# A minibinder against Penicillium Cu-Zn superoxide dismutase

The target is a Cu-Zn superoxide dismutase from Penicillium, an enzyme that converts superoxide into oxygen and hydrogen peroxide.

Target sequence: MVRGVAFVRGDSKITGVVNFEQIDEKSPTTISWHLTGNDANAERGFHIHEFGDNTNGCTSAGPHFNPFGRAHGGPGDSERHVGDLGNFKTDAAGNSKGTMKDNLVKLIGLESVLGRTLVIHAGTDDLGKGHDAESKSTGNAGPRPSCGVIGLAAEPSCAARPSSLKSLSPSHL

The binding site consists mostly of loops, including the stretch from target Pro63 to Ala71, with Phe51, Leu110 and Glu111 nearby. The binder is a helical protein of 75 residues.

Starting binder: GKIKLTEAQFRFMMARMELYLKRMNEEDLERMARNYVAEYGEDYVRRFRRWTEEYAGDSPVMRRAVELLEEELRK

Structure prediction before any mutation:
């Protein structure tokens, strides 16, 4: 089992975490998120981008992660970038919490998304169904107000182990 | 518009390119050529050819990819 985590932040109020878990190379990756600070009752694109380089905000992350040379699509399409996760919805408070399973996103193997960037977009991904050329590359999802590098995460049993071995206070017992 | 890559970004993408392409059949390679020309344009094709000639000239799949990219660019 491999776990990944992205803490998304940027020059905006949009922040939170996106978690990745893959049991083995042949298993789908479970992607779960808890995001805050977005517009209320909105639909927003999010994608995995090629580079873990956030030195120029989220624009330095480059294009959607597309190792196999496909056109932009939605996560349910056969024709999509590996990084094409589609849209999430926000509630009346501007929050989003959700989960999906994806067969193309990997943590294990050659096309691993570890060290790449998860980007939250300011607009809605048209899922490649727009009438312009931009639809087939970015989905017209627009600016990148928040992003984070997908880091290798500790396994929950390792990260959640009681602190009694190292603490003067055994509060975790 | 076409996606622009710095030289460093291009080189990082190319480092795994042969391994990705080896997992593709001919139909996949043709699809890759169409989509990369659409996303990256002529500059990418010229840099891809140059990289292949310099670092992967004996790779059949890399040479085939160059052929397909150039054919697609000419359409």

All structures and outcomes here come from computer models, and none has been checked by experiment. Each candidate is compared with the template, the best design so far, which is initially the starting binder. Mutations always refer to the binder.

## The N-terminus and the helix 1–helix 2 region

What happens when I3V and R31K are made together?

Result: The candidate is predicted to bind much more weakly, with no reliable binding position. In the template, binder Ile3 rests against target Pro63, while binder Arg31 lies along target Arg70 and forms a salt bridge with Glu79. Both replacements are shorter and may lose reach, but their effects cannot be separated.

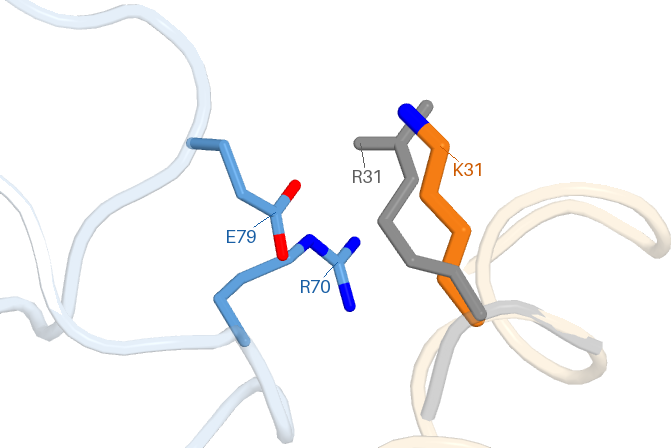
R31K near target Arg70 and Glu79, with the old side chain gray, the new one orange and target residues blue. Only one of the repeated predictions is pictured each time, with dashes for its possible hydrogen bonds; the discussion ignores those that don't recur across predictions.

How does M32F in helix 2 affect binding?

Result: It is computed to be strongly unfavorable. Binder Met32 lies against target Gly69, where the absence of a side chain exposes the backbone. A rigid ring may fit less readily in this template than flexible methionine, though the candidate's placement is too uncertain to tell.

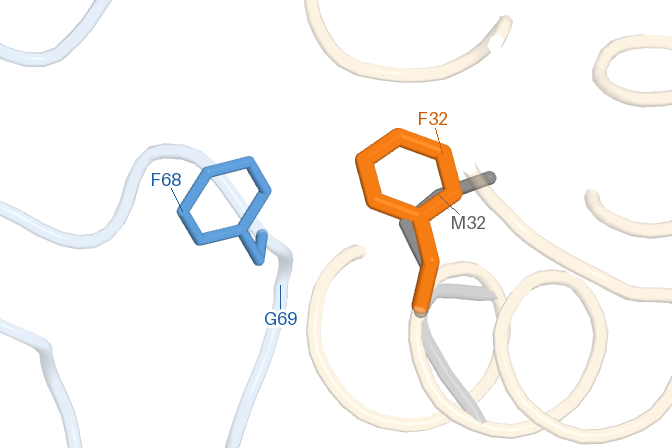
M32F, overlaid on the template's pose, beside target Phe68 and Gly69.

What does L21Q do in helix 1?

Result: Much weaker binding is predicted, and the complex is poorly defined. Binder Leu21 has no persistent target contact, so the interface offers no explanation. A polar replacement might disturb the binder's own packing.

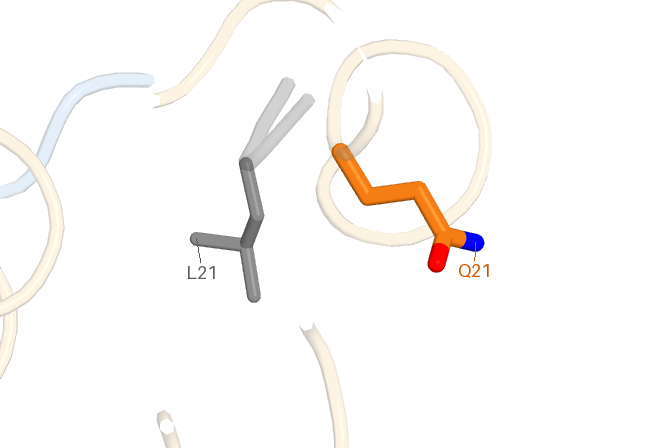
L21Q, overlaid on the template's pose, with no target residue close enough to show.

How does M32L fare alongside Y36T?

Result: The pair is computed to be highly unfavorable, without a dependable docking arrangement. Both original residues touch target Gly69, and binder Tyr36 hydrogen-bonds to the backbone of target Asn66 and Gly69. Threonine is probably too short for those bonds, but leucine may also contribute.

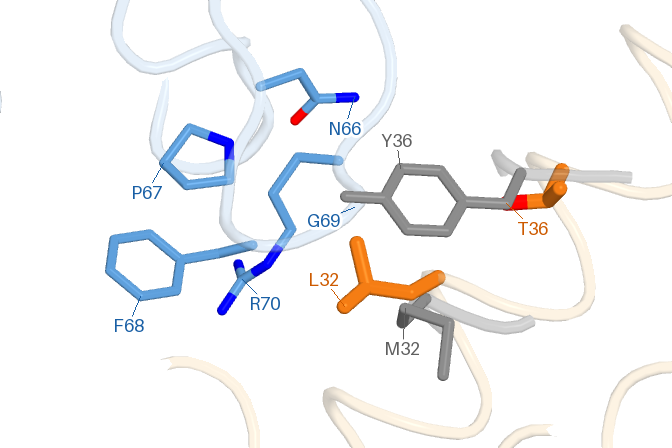
Y36T and M32L, overlaid on the template's pose, beside target Asn66 through Arg70.

What follows from M32N alone?

Result: This candidate is predicted to bind far more weakly and has no settled orientation. Short, polar asparagine may be a poor substitute for methionine against target Gly69.

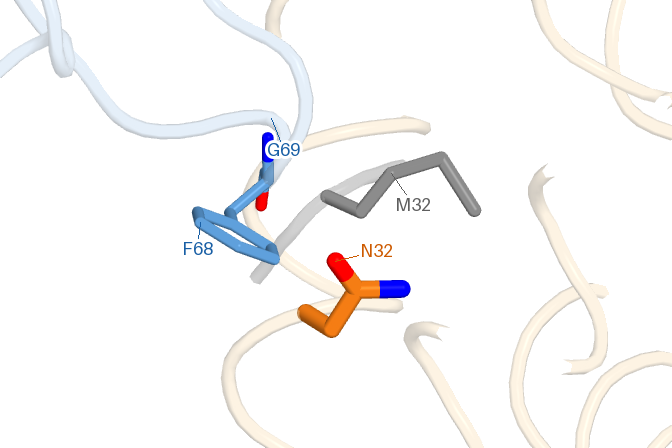
M32N beside target Phe68 and Gly69.

## Helices 1 and 3

What is the effect of R16K with R23K?

Result: Predicted binding is much weaker, and the binder's position is uncertain. Binder Arg16 touches target Leu110 near the like-charged Arg116; binder Arg23 touches target Phe68 and pairs with Glu111. Lysine preserves charge, so arginine's reach or flat guanidinium group may matter at one or both positions.

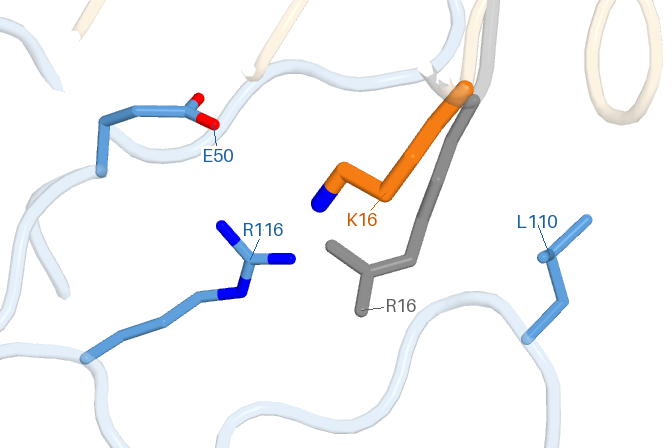
R16K, overlaid on the template's pose, near target Glu50, Leu110 and Arg116.

What does W51F do in helix 3?

Result: The candidate is predicted to bind much more tightly and becomes the template. Neither tryptophan nor phenylalanine at binder position 51 makes lasting target contact. Elsewhere, binder Arg16 gains a hydrogen bond to the backbone of target Leu110. The smaller ring may adjust the binder's helix packing, an indirect effect that the contacts cannot confirm.

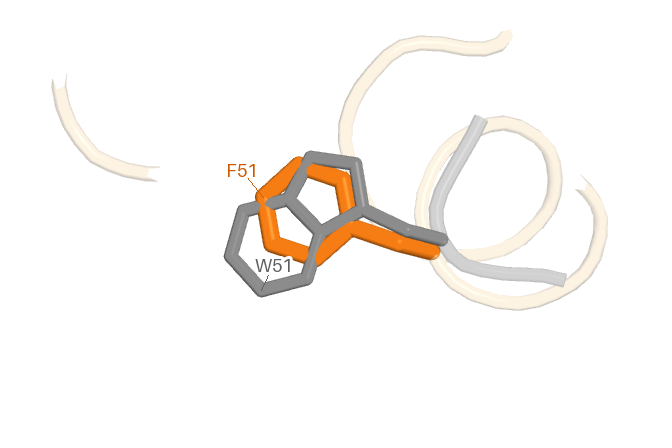
W51F, with no target residue near enough to be drawn.

How do Q9M and Y20V perform together?

Result: They are computed to be strongly unfavorable, leaving no trustworthy complex. Binder Gln9 touches target Phe51, while binder Tyr20 spans target Pro67, Phe68, Leu110 and Glu111. Valine is unlikely to cover that broad surface, although Q9M could share responsibility.

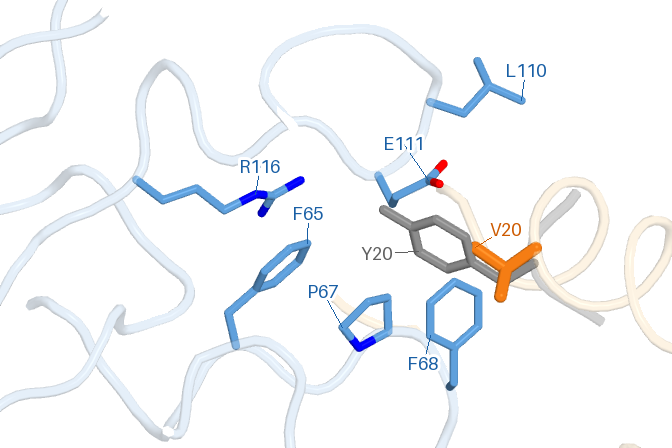
Y20V with target Phe65, Pro67, Phe68, Leu110, Glu111 and Arg116.

## Helix 2 and its neighbors

What does M32F do in the template carrying W51F?

Result: Again, far weaker binding is predicted, with no clear placement. W51F evidently does not make the ring an adequate replacement for methionine against target Gly69.

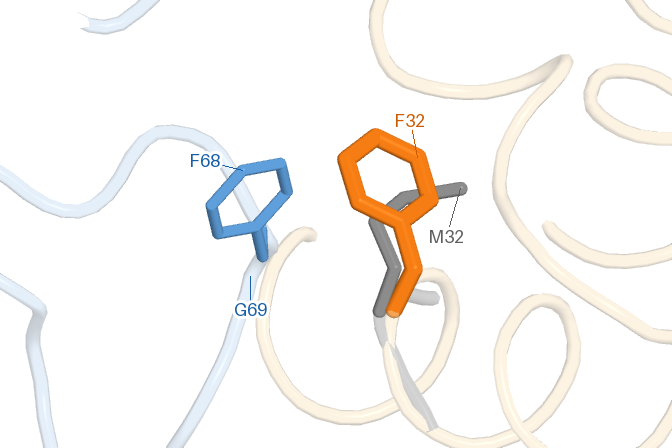
M32F next to target Phe68 and Gly69.

And what happens when M17R accompanies M32F?

Result: This candidate is predicted to bind more tightly, and both mutations enter the template. Binder Arg17 grazes target Pro67, where Met17 had no steady contact, and binder Phe32 lightly brushes target Phe68 and Gly69. At the binder's N-terminus, the Gly1 backbone gains a hydrogen bond to target Glu134, and Leu5 meets target Pro63.

Some contacts disappear: binder Arg16 against target Leu110, the salt bridge from binder Arg31 to target Glu79, and the bond from binder Tyr36 to the target Asn66 backbone. Comparison with the preceding candidate shows that M17R makes the difference when Phe32 is present, perhaps by shifting how the binder sits. Its effect alone is unknown.

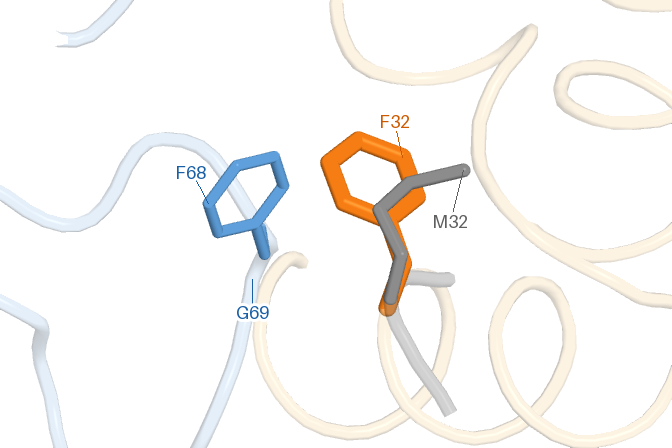
M32F in the candidate that also carries M17R, with target Phe68 and Gly69.

What comes of pairing E39L with Y40H?

Result: The combination is computed to be very unfavorable, and its docking is unresolved. Binder Glu39 hydrogen-bonds to target His81 and touches Ser137, whereas binder Tyr40 only skims target Pro63. Leucine's side chain cannot hydrogen-bond, a plausible cost, though Y40H is not tested separately.

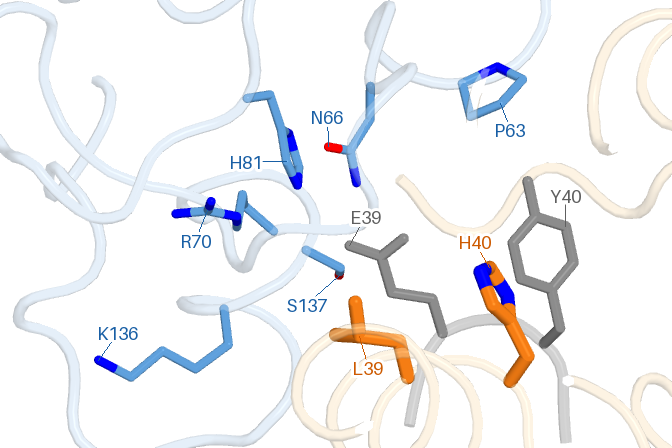
E39L and Y40H near target Pro63, His81, Lys136 and Ser137.

How does the template respond to Q9I and N35H?

Result: The candidate is predicted to bind far more weakly and lacks a credible position. Besides replacing binder Gln9 at target Phe51, it removes binder Asn35, which fits against target Gly69, Arg70 and Ala71 and hydrogen-bonds to the Gly69 backbone and Glu79. Histidine may be too bulky there, but either mutation could be responsible.

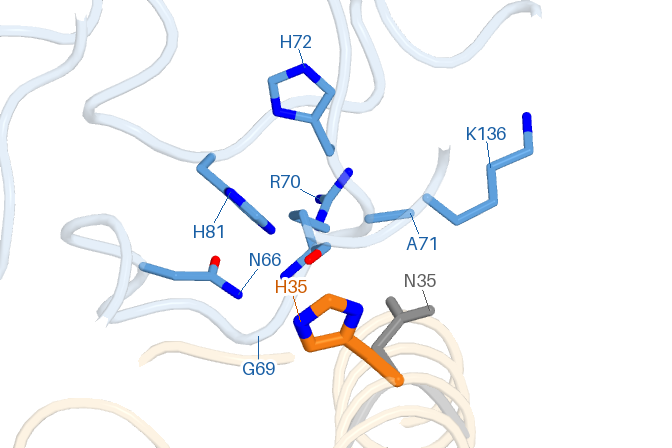
N35H, overlaid on the template's pose, beside target Gly69, Arg70, Ala71 and His81.

## The surfaces around target Phe51 and Phe68

What do R16L and M24K do together?

Result: Much weaker binding is predicted, with no well-defined complex. R16L removes a positive charge near target Arg116, but any relief is insufficient. Binder Met24 contacts target Phe68, and charged lysine may suit that nonpolar contact less well. Neither mutation is isolated.

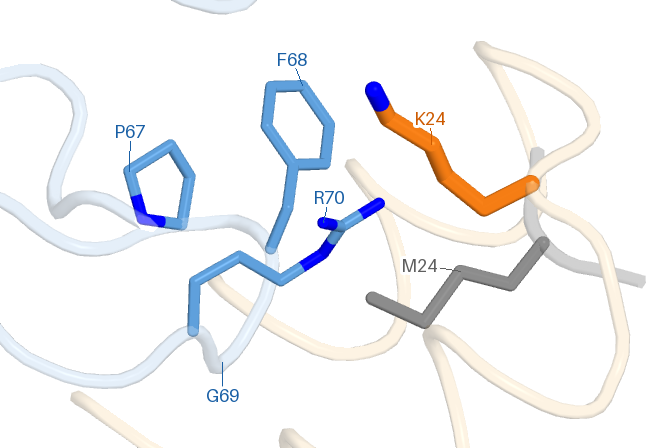
M24K, overlaid on the template's pose, near target Pro67, Phe68, Gly69 and Arg70.

What is the outcome of Q9V by itself?

Result: It is computed to be strongly unfavorable, and the binder cannot be placed reliably. Valine is shorter than glutamine, lacks its amide and favors helices less, any of which could disrupt the contact with target Phe51.

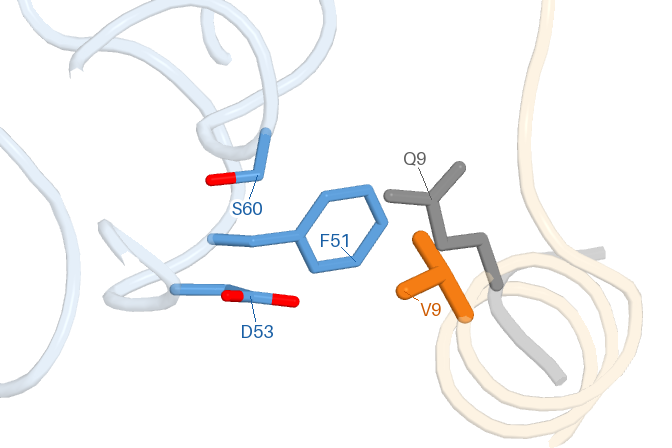
Q9V near target Phe51, Asp53 and Ser60.

How does I3M fare with F32W?

Result: The candidate is predicted to bind much more weakly. Binder Met3 retains the contact with target Pro63, and Trp32 rests on target Gly69. Binder Arg17 and Tyr20 gain hydrogen bonds to the target backbone at Pro67 and Leu110, and Arg16 regains its Leu110 contact. However, binder Gly1, Leu5 and Asn35 lose target Glu134, Pro63 and Ala71, respectively. Those losses may outweigh the gains.

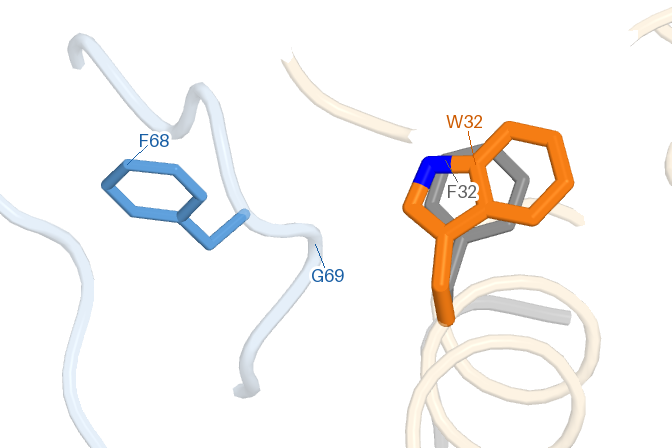
F32W beside target Phe68 and Gly69.

What does Q9R do?

Result: Predicted binding is far weaker, without a convincing orientation. Arginine is long and polar yet also fails to replace glutamine beside target Phe51, suggesting that glutamine's particular size and neutral amide matter.

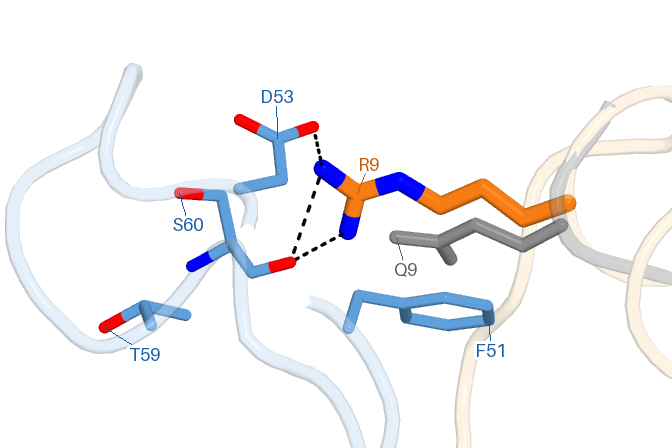
Q9R near target Phe51, Asp53, Thr59 and Ser60.

What happens with R16H and F32N?

Result: The pair is computed to be highly unfavorable. Binder His16 touches target Leu110, and Asn32 touches target Gly69. The backbone bonds from binder Arg17 and Tyr20 appear again, and binder Arg31 pairs with target Glu79. But binder Gly1 loses target Glu134, while Ile3 and Leu5 both leave target Pro63. As with I3M and F32W, a loosened N-terminus may be the cost.

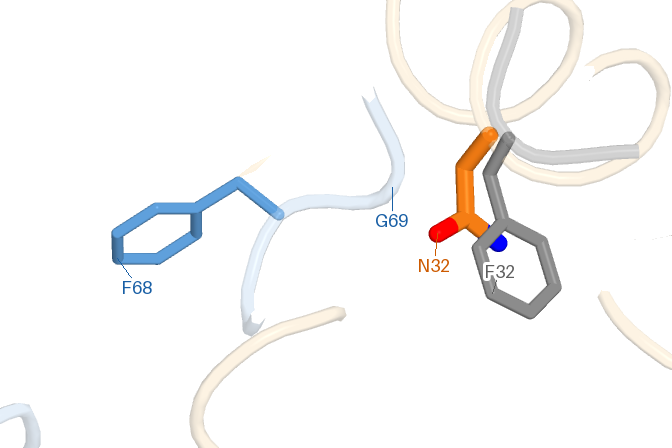
F32N beside target Phe68 and Gly69.

What is the effect of F12L with M13Q?

Result: The candidate is predicted to bind more tightly, and both mutations are kept. Binder Leu12 preserves phenylalanine's contact with target Phe51. Binder Gln13 gives up methionine's contact with that ring but stays against target Glu50 and adds a hydrogen bond to it. Binder Tyr20 also bonds to the target Leu110 backbone, and binder Arg31 recovers its salt bridge with target Glu79. An amide plausibly suits the acidic Glu50 better than methionine does, but credit belongs to the pair.

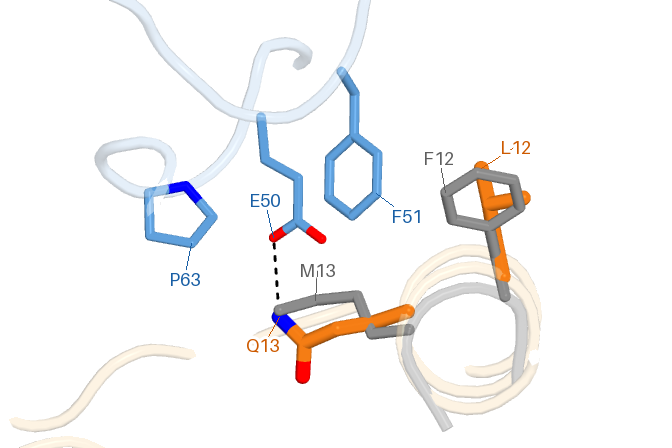
M13Q and F12L with target Glu50, Phe51 and Pro63.

## The whole interface

The best design carries F12L, M13Q, M17R, M32F and W51F. It is predicted to bind much more tightly than the starting binder, with a confidently modelled interface.

Final binder: GKIKLTEAQFRLQMARRELYLKRMNEEDLERFARNYVAEYGEDYVRRFRRFTEEYAGDSPVMRRAVELLEEELRK

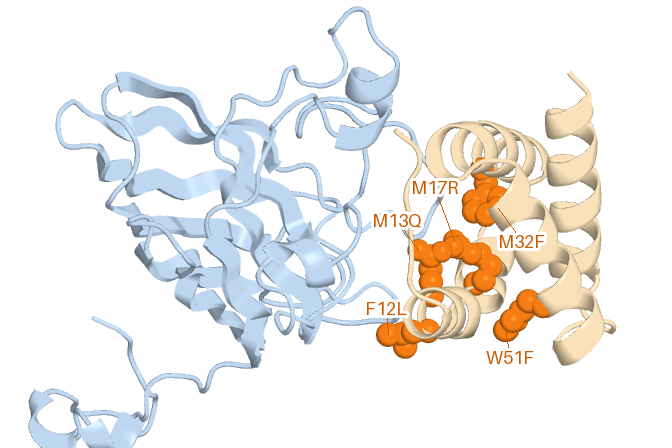
The final complex, with the target pale blue, the binder pale orange and side chains that differ from the start as orange spheres.

The predictions favor nonpolar coverage of the target's exposed loops: binder Ile3 and Leu5 on target Pro63, Leu12 on Phe51, Leu19 on Leu110, Met24 on Phe68, and a broad aromatic Tyr20 across Pro67, Phe68, Leu110 and Glu111. At target Gly69, binder Phe32 is favored only in company with Arg17. Away from the interface, the models prefer Leu21 and Phe51 in the binder.

Polar contacts complete the fit. Neutral amides suit binder positions 9, 13 and 35, bonding to the target's Ser60 backbone, Glu50 and Gly69 backbone, respectively. Binder Arg23, Asp28 and Arg31 supply opposite charges for target Glu111, Arg70 and Glu79, while binder Glu39 bonds to target His81 and the Gly1 backbone to target Glu134.

The predictions argue against valine or arginine at binder position 9, and against trading N-terminal contacts for bonds elsewhere. Shortening binder Tyr20 or swapping interface arginines for lysines also looks risky, although that evidence comes only from paired mutations.